# Mutating a helical minibinder against an RTX toxin-activating acyltransferase

A loop histidine is the landmark of this site on the RTX toxin-activating lysine-acyltransferase from Acinetobacter, where a 74-residue minibinder was modelled. Every structure here was computed, and every effect on binding came from a calculation rather than from an experiment.

Target sequence: MNIGNISLIAPSHYPSEHWSEAEVLGSFMWLWQYVPNLKDAPLSYLMTRVVPFLQHRQFAVFIENNRVVGYVSWAFLNAETEKKYIKNQGLPMPVYEWNSGDRLWIIDWFAPFGHSKMMSKIVVGELFPLACMSSLYHRGKKTGLKVKRFKGNQVALKDFQQWQNLLLTNNKF

Starting binder: SYGRLYVEAGLIANQVRRIQKRNPPSPELDEAVDRFNAGLRRFREARRRGAPPSELRPLIDELARLAEDVRRAA

Predicted starting complex, target first:
Amino acid sequence: MNIGNISLIAPSHYPSEHWSEAEVLGSFMWLWQYVPNLKDAPLSYLMTRVVPFLQHRQFAVFIENNRVVGYVSWAFLNAETEKKYIKNQGLPMPVYEWNSGDRLWIIDWFAPFGHSKMMSKIVVGELFPLACMSSLYHRGKKTGLKVKRFKGNQVALKDFQQWQNLLLTNNKF
Amino acid sequence: SYGRLYVEAGLIANQVRRIQKRNPPSPELDEAVDRFNAGLRRFREARRRGAPPSELRPLIDELARLAEDVRRAA
Repeated sequence: MNIGNISLIAPSHYPSEHWSEAEVLGSFMWLWQYVPNLKDAPLSYLMTRVVPFLQHRQFAVFIENNRVVGYVSWAFLNAETEKKYIKNQGLPMPVYEWNSGDRLWIIDWFAPFGHSKMMSKIVVGELFPLACMSSLYHRGKKTGLKVKRFKGNQVALKDFQQWQNLLLTNNKF
Repeated sequence: SYGRLYVEAGLIANQVRRIQKRNPPSPELDEAVDRFNAGLRRFREARRRGAPPSELRPLIDELARLAEDVRRAA
């Protein structure tokens, strides 16, 4: 799929387009070498981070001028798995848990060459224009990960606010 | 799945927008797009009410049919 100057590999969104598991895995590993915490990680840990999203087709690879410039991965969690994911601060989970329910979470976001703003536009405009979603992010130097909530471009602000309110209410049930 | 239905609906809506951008305006195309937008409003209203997946699935199937009408009118 082409969006301006960006080629996008996202099999769950464009199922008729050709793609290669080996090429996508190579693209993930290529980007990891530019991330200090990942370049020294054992291969088994890196595969744990990637294989579930490859198997579920819950990823997008961003290519500019025939160069892999970033990727994003996501999960669909049930309420119980969501609580575990937050409590464990984003530690790896078994393959099936990343596709356990209906709550959309952005899991990995890698843009080592400065493409995060372009990737954000595609995520909220092309991948998830009508969805609401969550992610974990660092808020400060000492504080653990925090939950961030955000919306696709075609979600009205009042609908987004209602969704956030329903999350608080549903957590009581 | 419920979150997947929202992702699917978004893909259909983006397909219609691309068709509309890539083609000259015509009465037939404009009418097909208006019917699609009416269907999209029904989907968004059901989402606002917290409709279950069993109610959302037929609305998305209708969006897919209306999107095909847009393609044919182009």

That histidine, target H13, lay against V7 and L11 of the binder's first helix. On the same helix, Y2 rested on target D102 and Y6 on target A131. Binder N14 hydrogen-bonded to target Q154 and the backbone of target G125 and E126, while binder R18 formed a salt bridge with E126. From the second helix, R47 hydrogen-bonded to the backbone of target L130, and R48 paired with target D159.

Each candidate was made from the running best, initially this design, and compared with it. All mutations were in the binder.

## 1. S1T and A9L

S1, at the binder's N-terminus, had no lasting target contact, and A9 in the first helix only grazed target L130. Together, S1T and A9L were predicted to weaken binding.

T1 touched and hydrogen-bonded to target N99, L9 settled against target L130, and binder R47 gained a salt bridge with target D102. These added contacts did not explain the loss, and neither mutation could be blamed alone.

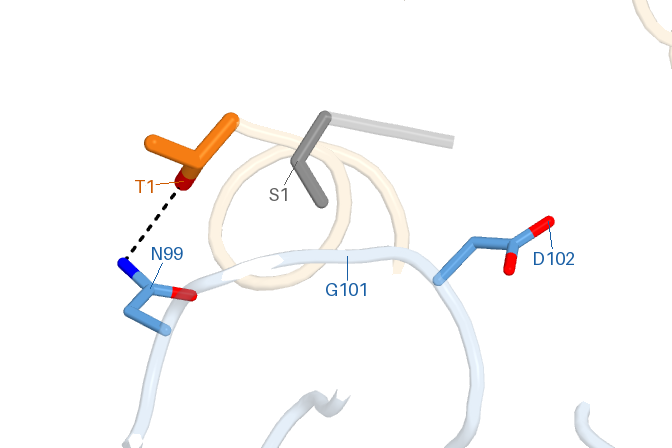
S1T near target N99, G101 and D102, with the old side chain in gray, the new one in orange and target residues in blue. These views use one predicted model apiece and draw its polar contacts as dashes; the text counts only contacts that most of the models share.

## 2. V7S

V7S put a small hydroxyl group in place of the first-helix valine that leaned on target H13. Binding was predicted to weaken sharply.

The binder could no longer be placed reliably, so there were no new contacts to read. Serine probably offered too little nonpolar surface for this spot.

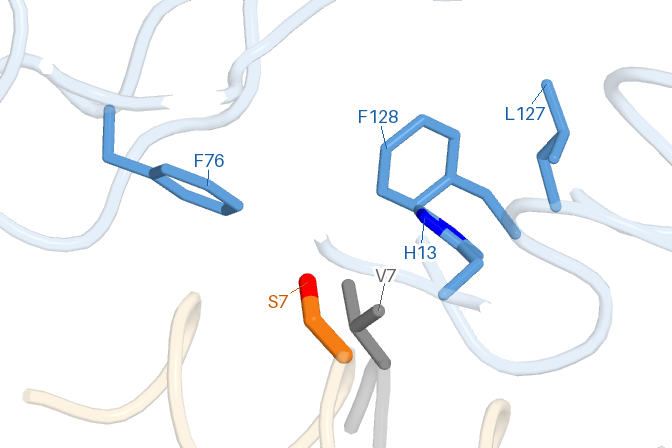
V7S with target H13, F76, L127 and F128.

## 3. Y2L

Near the start of the first helix, Y2L replaced the ring lying against target D102 with a branched aliphatic chain. This was predicted to weaken binding.

L2 still touched the same aspartate. Tyrosine's flat, partly polar side chain may have suited a charged neighbour better, but the contacts left the cause open.

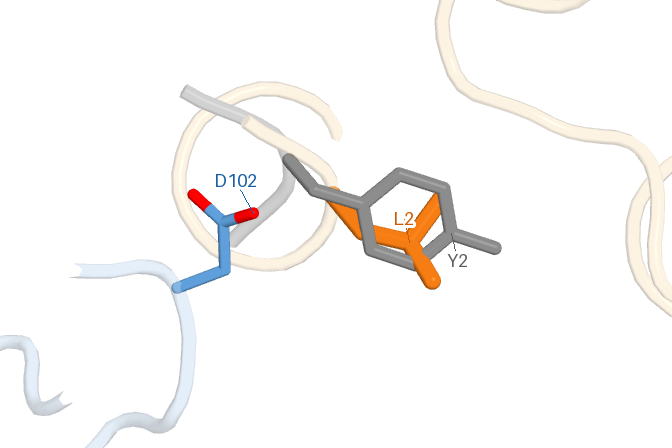
Y2L beside target D102.

## 4. V7E

With V7E, the valine against target H13 became a longer, negatively charged residue. The mutation was predicted to weaken binding greatly.

No trustworthy arrangement of the complex emerged. Removing water from a carboxylate is costly, and together with the serine result this suggested that position 7 needed a hydrophobic side chain.

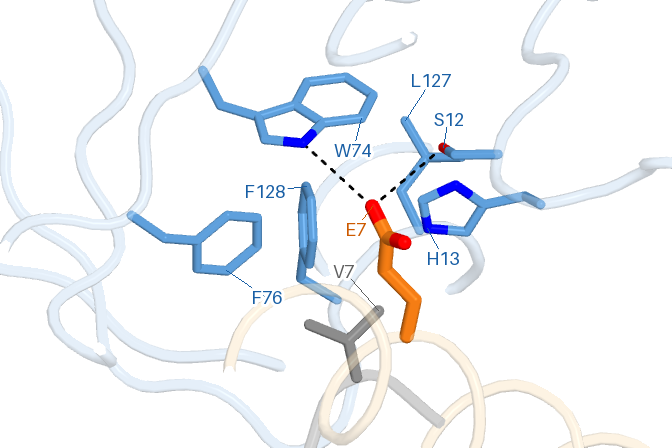
V7E among target S12, H13, W74, F76, L127 and F128.

## 5. N14H

Binder N14, in the first helix, hydrogen-bonded to target Q154 and the backbone of target G125 and E126. Swapping its amide for a ring, N14H, was predicted to weaken binding severely.

The binder's position became uncertain. Backbone partners have little freedom to adjust, so the bulkier histidine may have been unable to meet them at a suitable distance and angle.

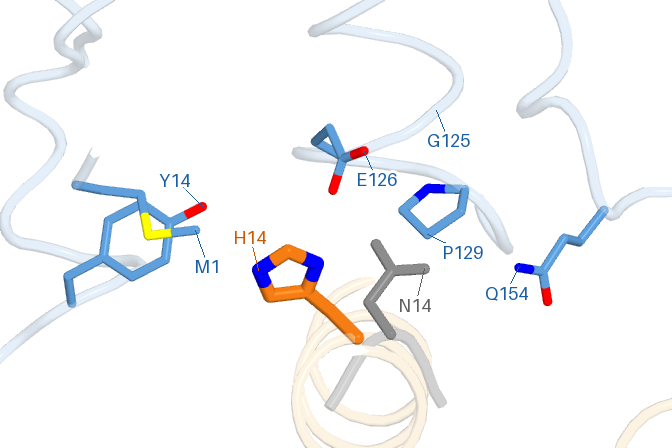
N14H with target G125, E126, P129 and Q154.

## 6. Y2K and G10L

Y2K replaced the tyrosine on target D102, while G10L added a side chain where the first helix skimmed target P129 and L130. The pair was predicted to weaken binding by a wide margin.

There was no dependable model of the complex. Glycine lets a helix approach a surface closely, so leucine may have crowded the target loop, although the lysine could also have contributed.

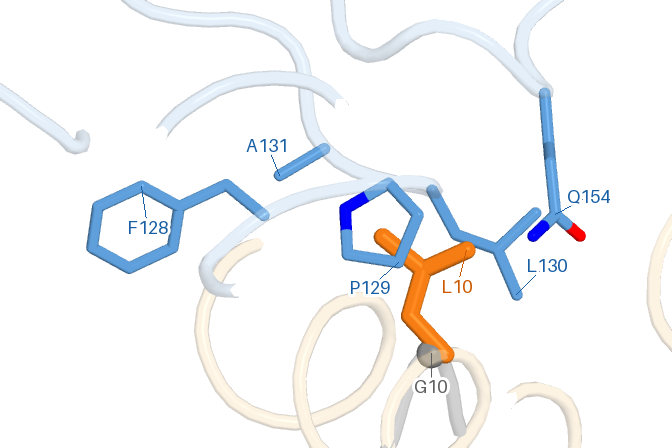
G10L overlaid on the earlier design's pose, with target F128, P129, L130 and A131.

## 7. N14D

N14D kept the shape of the asparagine bonded to target G125, E126 and Q154, but made it an acid. It was predicted to weaken binding drastically.

The candidate found no convincing placement. Aspartate lacks the amide hydrogens that can bond to backbone carbonyls, and its charge may also have been repelled by target E126.

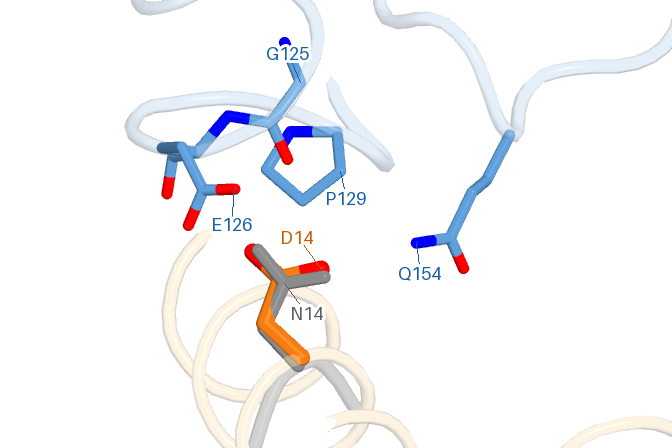
N14D superimposed on the earlier design's pose, beside target G125, E126, P129 and Q154.

## 8. R17W and R47G

R17W changed a first-helix arginine that brushed target Q154, and R47G removed the second-helix arginine bonded to the backbone of target L130. In combination they were predicted to weaken binding greatly.

The bound geometry was unresolved. The missing hydrogen bond, a helix loosened by glycine and the bulk of tryptophan were all plausible causes that this candidate could not separate.

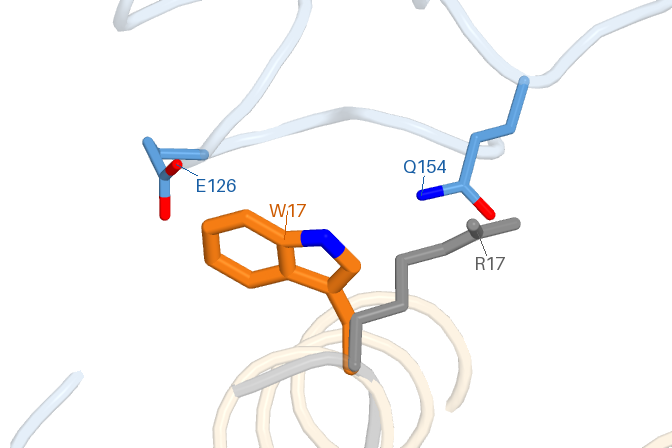
R17W laid onto the earlier design's pose, near target E126 and Q154.

## 9. L11F

L11F enlarged the first-helix leucine that sat against target H13. The aromatic replacement was predicted to weaken binding.

F11 kept that contact and also reached target Y14. Touching more of the target need not mean fitting it better, and the rigid ring may have been awkward to accommodate.

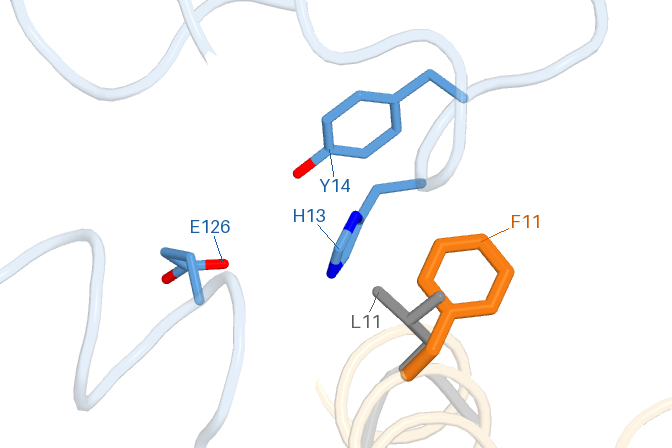
L11F next to target H13, Y14 and E126.

## 10. L11I

L11I exchanged the same leucine on target H13 for its isomer, which branches closer to the backbone. This was predicted to strengthen binding, and the candidate became the running best.

I11 still lay against target H13. Elsewhere, binder R4 gained a hydrogen bond to the backbone of target G101, while binder Y2 left target D102 and binder N14 lost its bond to target Q154. Isoleucine's shape perhaps let the helix seat more comfortably.

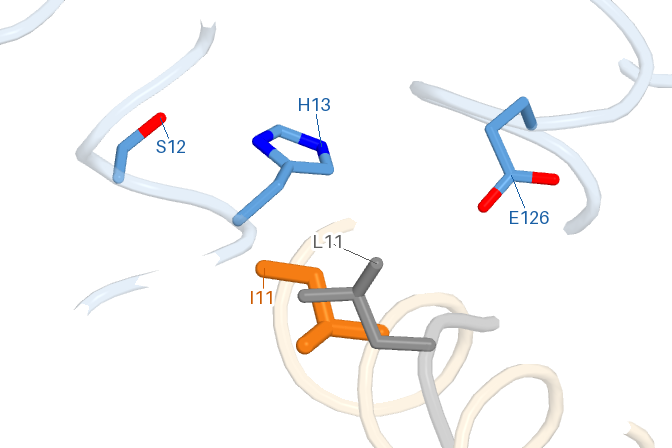
L11I with target S12, H13 and E126.

## 11. G10V

On the design now carrying I11, G10V replaced the glycine that lightly touched target P129 and L130. Binding was predicted to weaken markedly.

V10 pressed on target P129, and the binder shifted. Its R4 lost contact with target F76 and hydrogen bonds to target N99 and G101, while its Y2 moved onto target G101 and D102 and its Y6 onto F76. Valine seemed to act as a wedge where the helix needed to lie close.

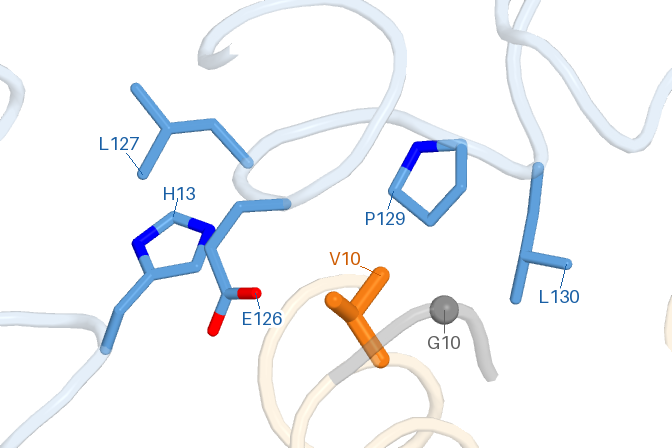
G10V with target H13, E126, L127, P129 and L130.

## 12. A9G and G10F

A9G trimmed the alanine that grazed target L130, and G10F placed a ring at the glycine facing target P129 and L130. These mutations were predicted to weaken binding heavily.

No reliable complex was obtained. The extra glycine may have destabilized the helix, but every candidate with a larger residue at position 10 had fared badly, which pointed to a lack of room there.

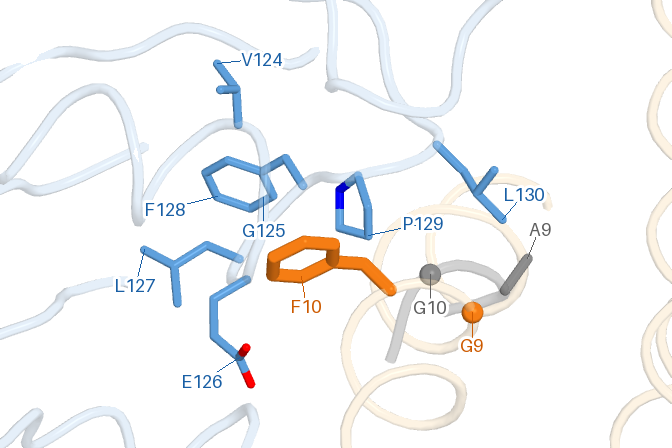
G10F and A9G overlaid on the earlier design's pose, along target V124 through L130.

## 13. R44K and R48S

In the second helix, R44K changed an arginine hydrogen-bonded to target Q154. R48S shortened one that lay against target D159, formed a salt bridge with it, and bonded through its own backbone to target Q162. The pair was predicted to strengthen binding, and both joined the running best.

K44 kept the bond to target Q154, and S48 hydrogen-bonded to target D159. Binder R4 traded a backbone hydrogen bond to target D102 for a salt bridge with it. That pairing may have helped, though this candidate alone could not show which mutation mattered.

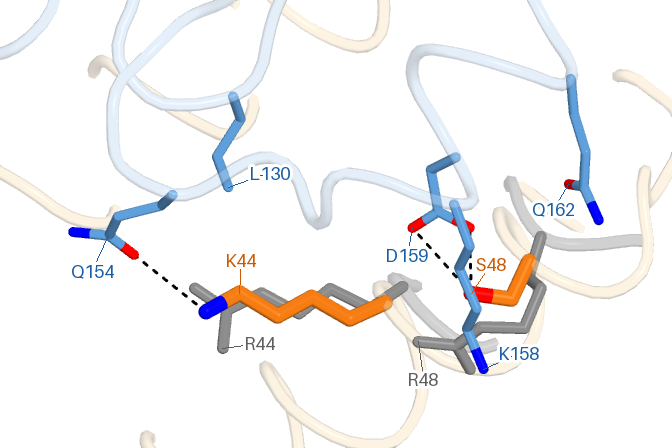
R48S and R44K with target Q154, K158, D159 and Q162.

## 14. N14S

N14S shortened the asparagine that still held the backbone of target G125 and E126. Predicted binding was essentially unchanged, so the running best kept N14.

S14 bonded only to the backbone of target E126, but binder R17 picked up that of target G125, and binder Q15 that of target H13. Target D102 lost its links to binder G3 and R4 and gained one to the backbone of binder Y2. These exchanges apparently balanced out. Unlike histidine or aspartate, serine is both small and a neutral hydrogen-bond donor, which may be why it was tolerated.

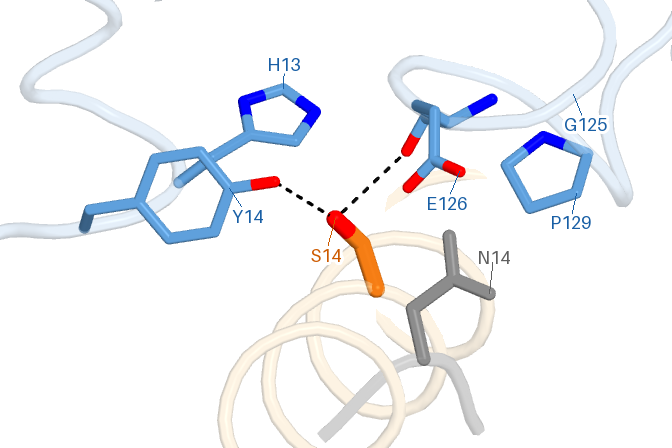
N14S near target H13, Y14, G125 and E126.

## 15. F43L

F43L reduced a second-helix phenylalanine that made only glancing contact with target L130. The mutation was predicted to strengthen binding and was carried forward.

L43 itself had no persistent contact with the target, but binder R47, a helical turn away, now rested against target D159. The benefit was probably indirect, perhaps because the smaller residue gave its neighbours room to settle.

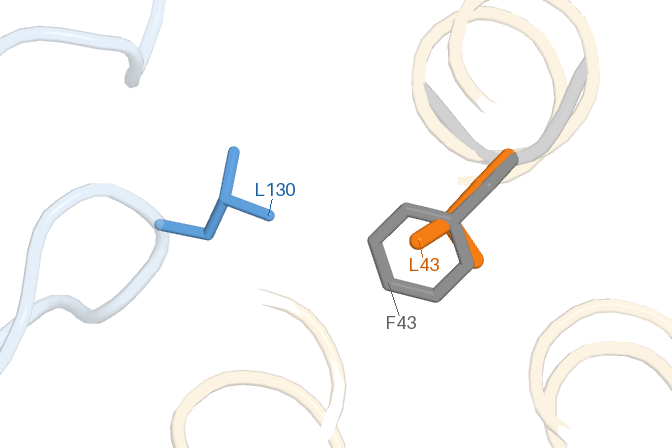
F43L beside target L130.

## 16. S48R

S48R restored the original arginine in place of the serine hydrogen-bonded to target D159. It was predicted to leave binding about the same, and S48 stayed.

R48 regained the salt bridge and lay along target K158 and D159, where repulsion from the lysine may have offset attraction to the aspartate. The tie hinted that R44K had driven the gain in candidate 13, although F43L had since changed the background.

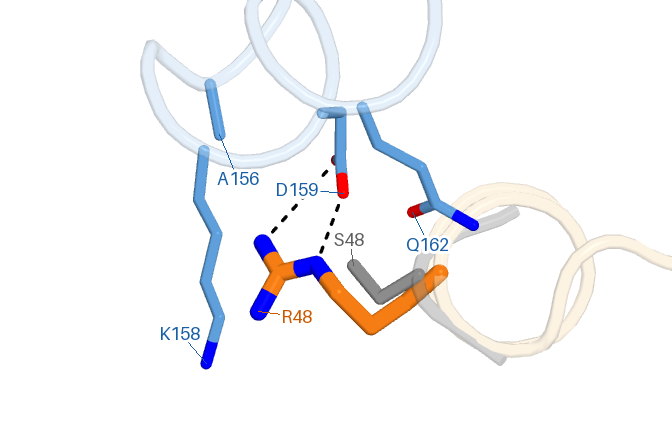
S48R with target A156, K158, D159 and Q162.

## 17. R4E

R4E reversed the charge of a first-helix arginine. R4 lay against target F76 and D102, formed a salt bridge with the latter, and hydrogen-bonded to the side chain of target N99 and the backbone of target N99 and G101. The reversal was predicted to weaken binding sharply.

E4 made no stable contact, and the binder moved. Its G3 lost a backbone bond to target D102, and its V7 left target F76 and F128. New contacts from binder Y2 to target G101 and D102, and from binder Y6 to target F76, did not compensate. Glutamate cannot donate arginine's hydrogen bonds and was probably repelled by the aspartate.

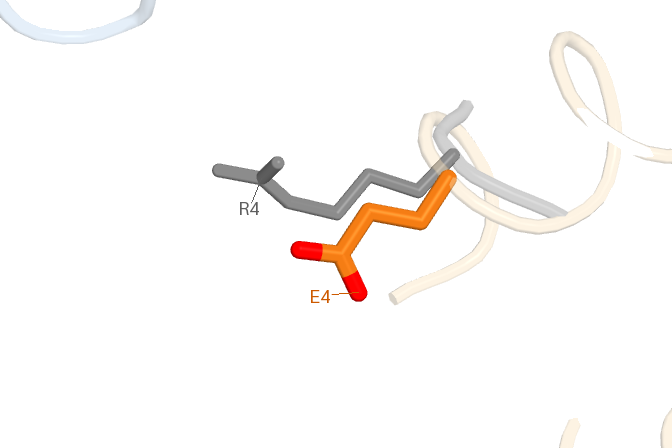
R4E with the old binder laid onto the new pose, where no target residue is near enough to be drawn.

## 18. Y6F

Y6F removed the hydroxyl from the first-helix tyrosine resting on target L130 and A131. It made no appreciable difference to predicted binding, and Y6 was retained.

F6 stayed on target L130 but no longer reached A131, suggesting that the ring supplied most of what this position contributed.

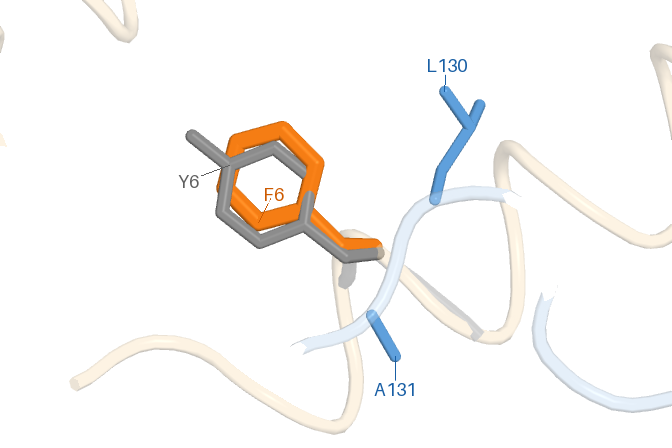
Y6F with target L130 and A131.

## The overall best design

Candidate 15 was the overall best. Carrying L11I, F43L, R44K and R48S, it was predicted to bind far more strongly than the starting design, and its interface was modelled with confidence.

Final binder: SYGRLYVEAGIIANQVRRIQKRNPPSPELDEAVDRFNAGLRRLKEARSRGAPPSELRPLIDELARLAEDVRRAA

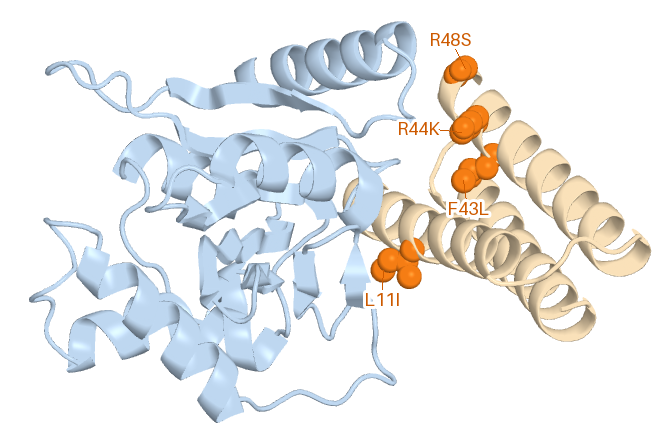
The whole final complex, with the target in pale blue, the binder in pale orange and side chains that differ from the start as orange spheres.

## What this target wants from a binder

The predictions favored a first helix lying close to the target, with arginine at position 4 to engage target N99, G101 and D102. They favored compact hydrophobic residues along that helix: valine at 7 against target F76 and F128, and isoleucine at 11 against target H13. Glycine suited position 10 beside target P129, and a small neutral donor, asparagine or serine, suited position 14 at the target backbone around E126. Either tyrosine or phenylalanine served at 6. Binder G3 bonded to the backbone of target D102 and binder R18 paired with target E126, but neither was varied.

On the second helix, the favored design had leucine at 43, lysine at 44 toward target Q154, and arginine at 47 on the backbone of target L130, though the last two positions were never mutated alone. Serine and arginine did about equally well at 48.

The predictions argued against serine or glutamate at 7, an acid at 4 or 14, histidine at 14 and added bulk at 10, and less strongly against phenylalanine at 11 or leucine at 2. Extra contacts alone were a poor guide to stronger predicted binding.